Client: The target is the sulfurtransferase TusA from Pseudomonadota: MTVPPTETLLDLRGLACPMPVLKANRALRDMAPGAKLRVLATDRASVADFQSYCRETGHALIAFTEAAGMLSFVIRRRAETSPS

The starting design is a 94-residue minibinder: NNEDKELYRELREALEAKRAQIPSRSAEEVAKEVIKEVEKAAKKASKKGRKLLEGMIEKAKEIVEFIREVKIPKFHKFLLGNLIDSMMEELERQ

The two are predicted to dock like this:
């Protein structure tokens, strides 16, 4: 069994805190458990926002990168129990 | 805009008071009161000021929607605090 290689991309650059988390939450709710969301943001307060959000919801913040003023987060939607 | 200067100062003070209430009150209740404060100011504002304040109201309504959809009270207070801080900073830049 292989894991799908794709990520859903959500571009939230230019949005001020806390709007990136609200938009990401809506996107994650439409995604399958275990699926990955990549979020682009520019407000550095988003780092603490997404750390807190993932901690409280059970989603996994599996990657964080920063380059040239752009922040990139990869969030894995909380997985359901074993595959069918 | 100088014609809204006093209005923005008064609104910022009201928002600061609401910010201080977050630890001891429901986030939804405080968020709704913030909306009312900004709406009150928007009715008094110039055309340009009203446009600015209506944008703030829209963001605050999105927070209320989130609070109703996702029951994470600790995170709600965190989000509301960030929103109010953003509003106060924007008013300061005016």
């Amino acid at each position: 069994m292989t894991v799908p290689p794709t990520e859903t991309l959500l571009d939230l650059r230019g949005l001020a805190c806390p709007m990136p988390v609200l938009k990401a939450n809506r996107a994650l709710r439409d995604m399958a458990p275990g699926a990955k969301l990549r979020v682009l943001a520019t407000d550095r307060a988003s780092v603490a926002d997404f750390q807190s959000y993932c901690r409280e919801t059970g989603h996994a913040l599996i990657a964080f990168t920063e380059a040239a003023g752009m922040l990139s987060f990869v969030i894995r939607r909380r997985a359901e129990t074993s595959p069918s | 805009n100088n014609e809204d200067k006093e209005l923005y100062r008064e609104l910022r003070e009201a928002l600061e008071a609401k910010r201080a209430q977050i630890p001891s009150r429901s986030a939804e209740e405080v968020a709704k009161e913030v909306i009312k404060e900004v709406e009150k100011a928007a009715k008094k504002a110039s055309k340009k000021g009203r446009k600015l304040l209506e944008g703030m109201i829209e963001k605050a309504k999105e927070i209320v929607e989130f609070i109703r959809e996702v029951k994470i009270p600790k995170f709600h207070k965190f989000l509301l605090g960030n929103l109010i801080d953003s509003m106060m900073e924007e008013l300061e830049r005016q």

How does it sit?

Consultant: On binder helix 3, I63 and F66 lie against target L22, F66 also meets N25, and E62 and E69 form salt bridges with target K23 and R29. Binder loop residue I72 touches target E56. On helix 4, F75, F78, L79 and N82 cover a target patch including P18, D49 and Y53. Every structure and outcome here reflects a computed view of the interface rather than a measurement.

Client: The first round is F75D+F78V. F75 touches target V21, S52 and Y53, and F78 touches D49.

Consultant: Predicted binding is about the same, so the start remains the incumbent. D75 hydrogen-bonds to target S52, V78 makes no lasting contact, and binder E65 pairs with target R26. Polar gains may offset lost packing.

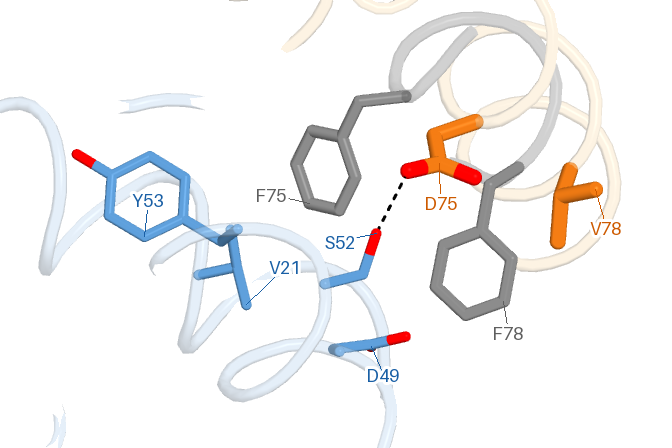
F75D+F78V, with old side chains gray, new ones orange, and target V21, D49, S52 and Y53 blue. Throughout, dashed lines are the polar contacts of just the one model drawn; the description keeps to bonds found in a majority of the models.

Client: What about K74V+L83K? The originals only graze target E56 and P18, respectively.

Consultant: Computed binding holds level, and neither is kept. K83 hydrogen-bonds to the target's C17 backbone, but the pose shifts, apparently trading some contacts for others.

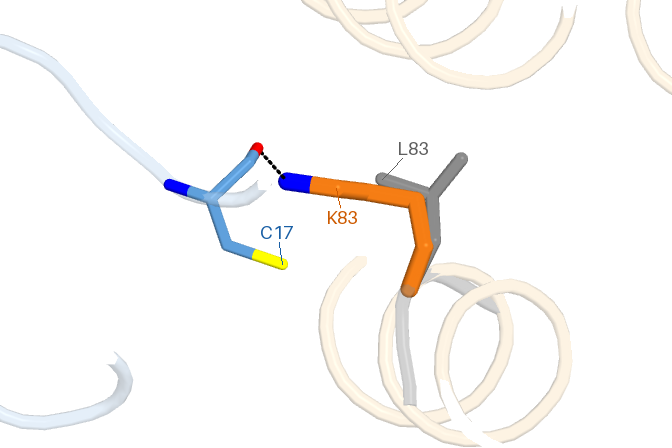
L83K near target C17, with the old binder laid onto the new pose.

Client: And F66Q, replacing the ring against target L22 and N25?

Consultant: Predicted binding is weaker, so F66 stays. No reliable pose emerges; a polar amide probably covers the target leucine poorly.

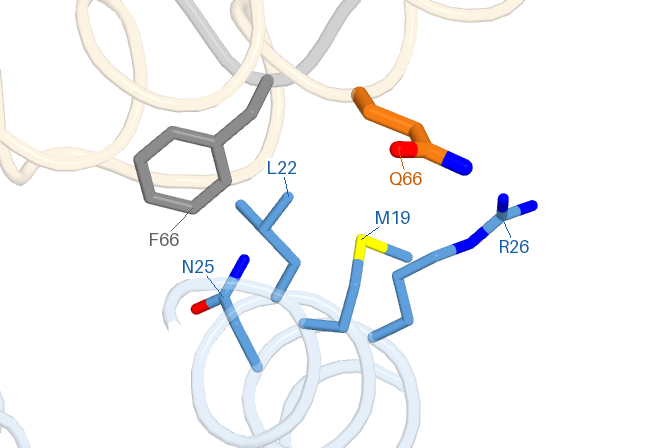
F66Q with target M19, L22, N25 and R26.

Client: F66I+K74H changes that same ring and the lysine skimming target E56.

Consultant: Computed binding goes down, and both are dropped. The placement is uncertain. Hydrophobicity alone may not suffice at 66, though K74H could contribute.

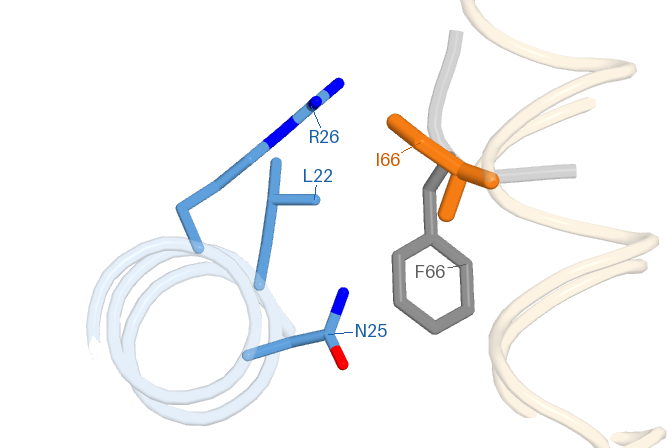
F66I beside target L22, N25 and R26.

Client: In K59R+N82R, K59 has no steady partner, while N82 touches target C17 and P18 and hydrogen-bonds to D49.

Consultant: Predicted binding is stronger, making this the incumbent. R59 rests on target M19, R82 forms a salt bridge with target D49, and binder E65 pairs with target R26. Charge pairing and added packing plausibly help, but the substitutions share the credit.

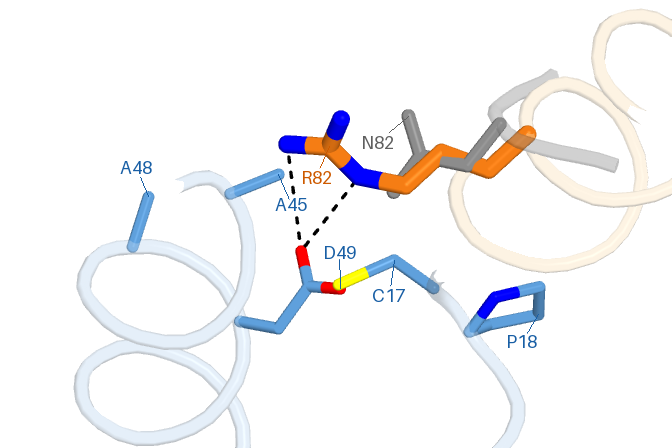
N82R among target C17, P18, A45, A48 and D49.

Client: Next is Q21E+I72R. Binder Q21, on helix 1, lacks steady target contact; I72 leans on target E56.

Consultant: Computed binding goes up, and both carry forward. R72 keeps that contact and hydrogen-bonds to the E56 backbone, while E21 stays unengaged. The bond might steady the loop, though its effect isn't isolated.

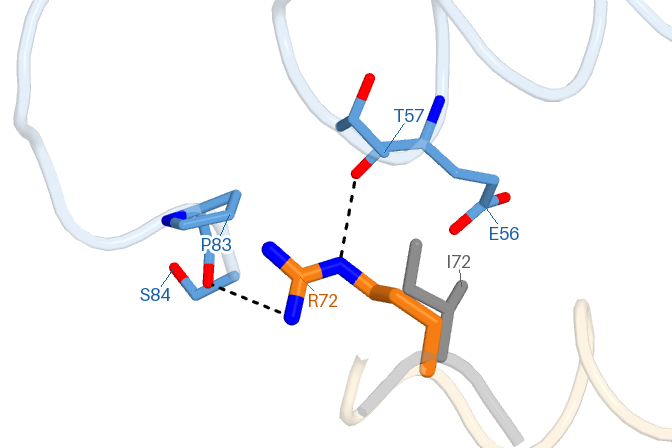
I72R near target E56 and T57.

Client: How about A41V+L83M? A41, on helix 2, has no target partner, and L83 now rests against target P18.

Consultant: The pair weakens predicted binding and is set aside. M83 still meets P18, V41 finds no partner, and the binder even gains packing elsewhere, so the contacts don't explain it.

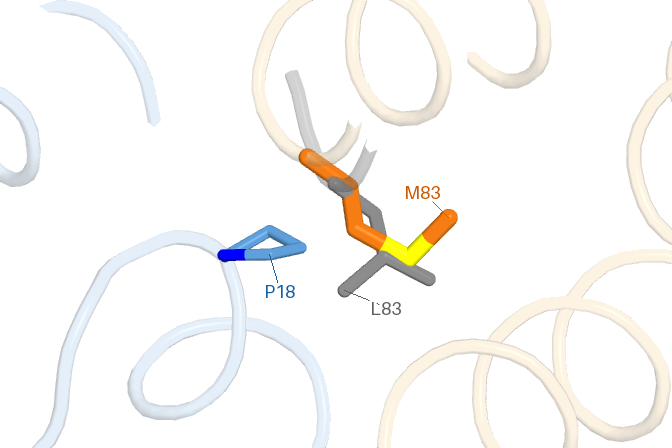
L83M beside target P18.

Client: F66V+F75E replaces one ring touching target L22, N25 and Y53, and another touching S52, Y53 and E56.

Consultant: Computed binding goes down sharply; the incumbent stands. No trustworthy pose results. Losing both rings may strip too much packing, and target E56 might repel E75.

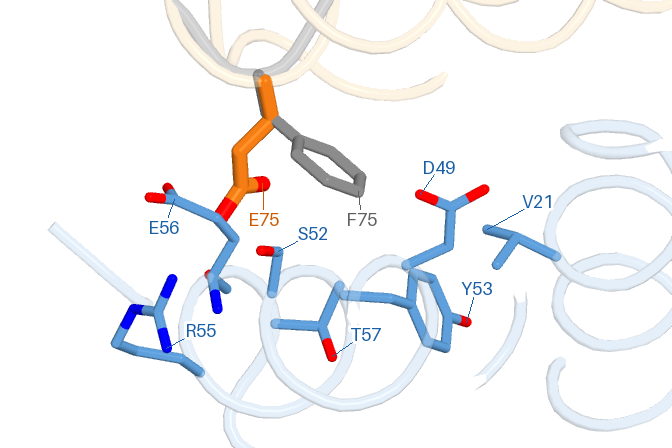
F75E laid onto the earlier design's pose, near target D49, S52, Y53 and E56.

Client: And F75L alone, at that site against target S52, Y53 and E56?

Consultant: Predicted binding is much stronger, giving a new incumbent. L75 keeps those partners, and binder F78 now settles against target A48, D49 and S52. The smaller hydrophobic side chain may let helix 4 seat better.

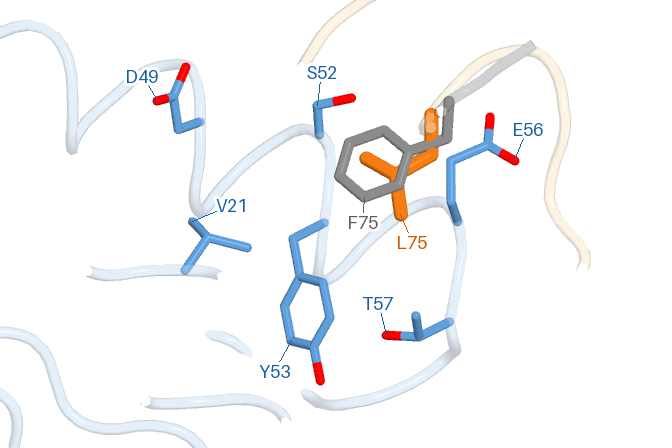
F75L with target residues including S52, Y53 and E56.

Client: R72I reverts the loop arginine that bonds to the target's E56 backbone.

Consultant: Computed binding hardly moves, so R72 stays. I72 touches target E56 and T57, and binder K74 gains a salt bridge to E56, perhaps compensating. The backbone bond looks dispensable.

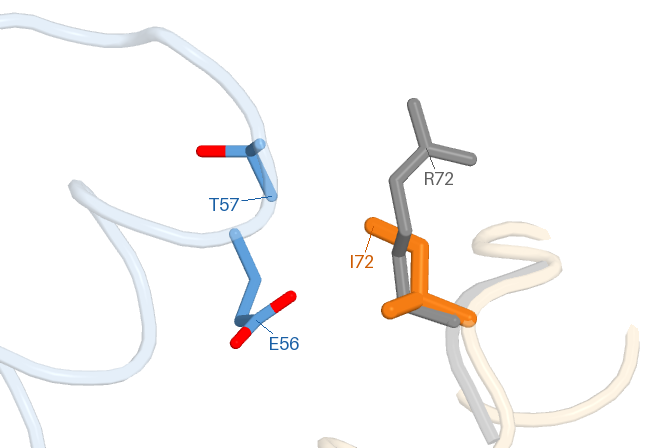
R72I beside target E56 and T57.

Client: Then E62A+R82N. E62 touches target M19 and pairs with K23 and R26; R82 contacts target C17, P18 and A45 and pairs with D49.

Consultant: Predicted binding is far weaker, and neither is adopted. A62 retains only M19, and N82 only hydrogen-bonds to D49. Losing salt bridges on both helices is the likely cause.

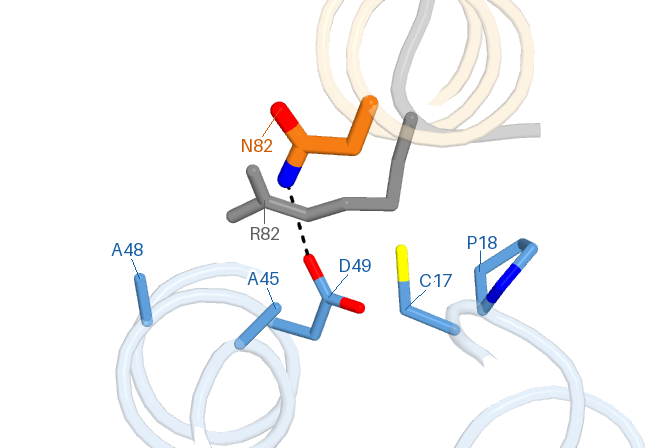
R82N among target C17, P18, A45, A48 and D49.

Client: What does I63L do, where isoleucine meets target L22?

Consultant: It leaves computed binding essentially unchanged, and I63 remains. Leucine reaches the same partner, suggesting either hydrophobic shape fits.

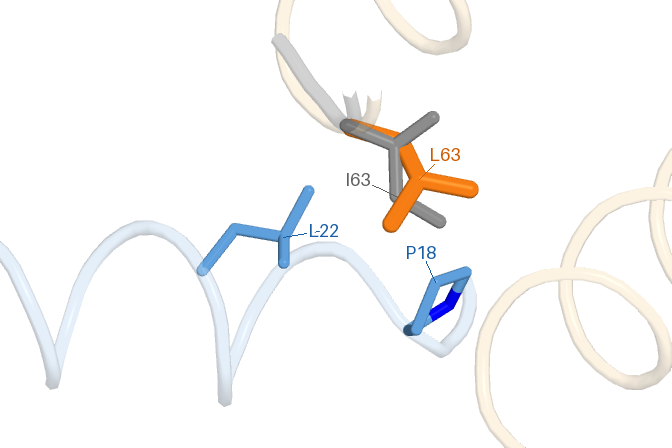
I63L near target P18 and L22.

Client: R82Q replaces the arginine lying along target C17, P18 and A45 and paired with D49.

Consultant: Predicted binding is comparable, with R82 retained. Glutamine still touches C17 and P18 and hydrogen-bonds to D49, so reach and a polar tip may matter more than charge.

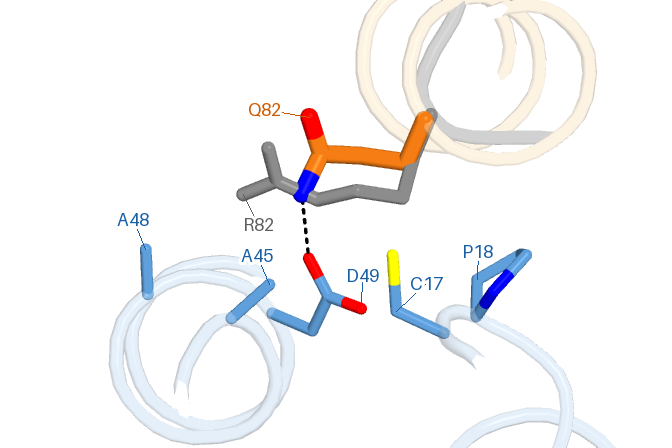
R82Q with target C17, P18, A45, A48 and D49.

Client: Suppose I63L+R72I come together, at the contacts with target L22 and E56?

Consultant: No real change in computed binding, so the incumbent holds. L63 meets target L22, I72 meets E56 and T57, and binder K74 again pairs with E56. The substitutions seem as tolerable together as apart.

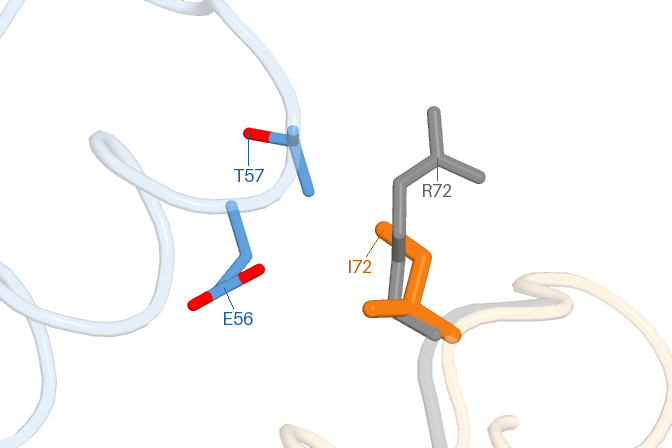
R72I in the combined variant, with target E56 and T57.

Client: F66Y adds a hydroxyl to the ring against target L22, N25 and Y53.

Consultant: Computed binding goes down a long way, and F66 stays. Tyrosine keeps those neighbours, but binder L79 and R82 lose packing against target D49, and R82 against P18 too. Accommodating the hydroxyl may disturb how helix 4 sits.

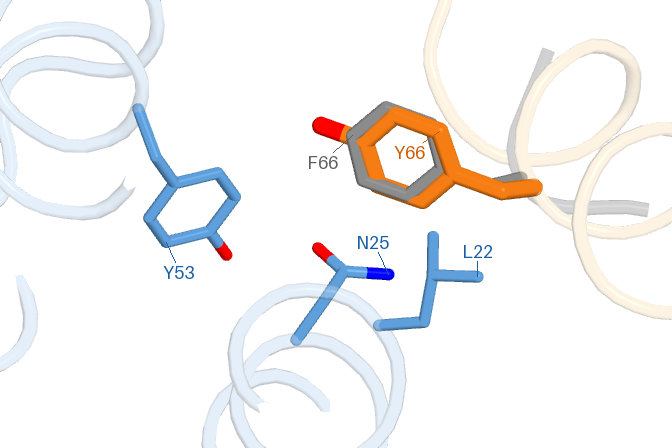
F66Y against target L22, N25 and Y53.

Client: What of R59W, where arginine rests on target M19?

Consultant: Predicted binding is similar, and R59 is kept. Tryptophan also covers M19, while binder S86 gains a hydrogen bond to the target's C17 backbone. Positive charge seems optional here.

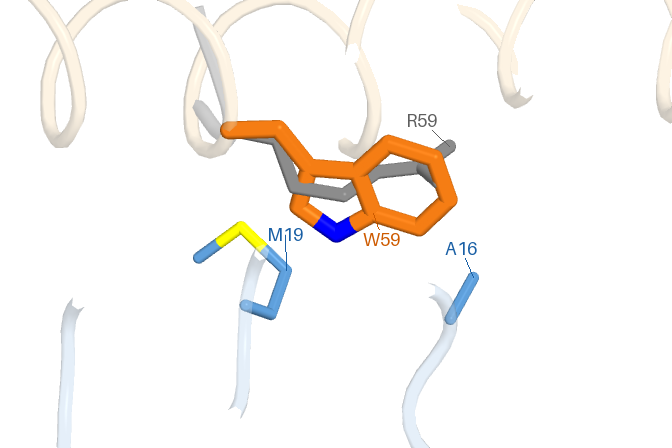
R59W near target A16 and M19.

Client: E62N+L83M alters the glutamate paired with target K23 and R26, and the leucine on target P18.

Consultant: This round gives weaker predicted binding and isn't carried forward. N62 touches target M19 and hydrogen-bonds to R26, without either salt bridge. M83 keeps P18, while binder R82 loses some packing. Lost charge is a plausible cause, but both variants containing L83M fare worse.

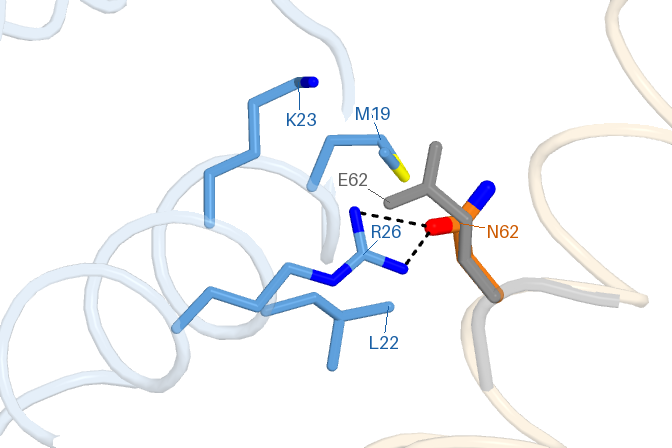
E62N with target M19, L22, K23 and R26.

Client: And R82F, replacing the arginine spanning target C17, P18, A45 and D49?

Consultant: Computed binding goes down steeply, leaving the incumbent in place. The ring touches only A45 and D49. It probably crowds the carboxylate without offering a hydrogen bond, while giving up the target loop.

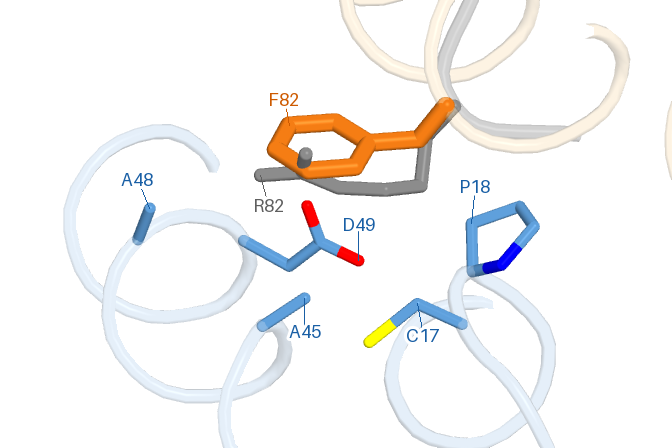
R82F among target C17, P18, A45, A48 and D49.

Client: Which design comes out best overall?

Consultant: The one carrying Q21E+K59R+I72R+F75L+N82R, with a confidently modelled interface and far stronger predicted binding than the start: NNEDKELYRELREALEAKRAEIPSRSAEEVAKEVIKEVEKAAKKASKKGRKLLEGMIERAKEIVEFIREVKRPKLHKFLLGRLIDSMMEELERQ

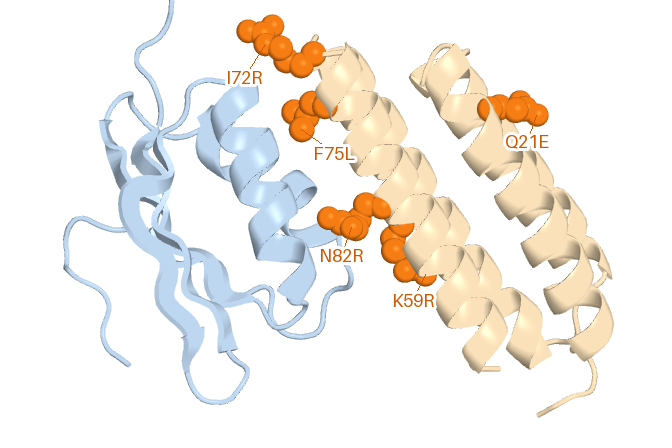
The final complex, with the target pale blue, the binder pale orange, and side chains differing from the start as orange spheres.

Client: So what does this target want from a binder?

Consultant: The predictions favor two helices presenting hydrophobic side chains bordered by polar partners. On binder helix 3, that means phenylalanine at 66 and isoleucine or leucine at 63 over target L22, with arginine or tryptophan at 59 over M19. Binder glutamates 62, 65 and 69 face the target's basic K23, R26 and R29.

On helix 4, they favor leucine over phenylalanine at 75, against target S52, Y53 and E56, with binder F78, L79 and L83 extending the packing toward target D49 and P18. Position 82 suits a long hydrogen-bond donor, arginine or glutamine, that reaches both of those residues. Loop position 72 accepts arginine or isoleucine.

They disfavor replacing binder F66, even with tyrosine, and putting phenylalanine at 82. Removing the negative charge at 62 also looks worth avoiding, though that evidence comes only from paired substitutions.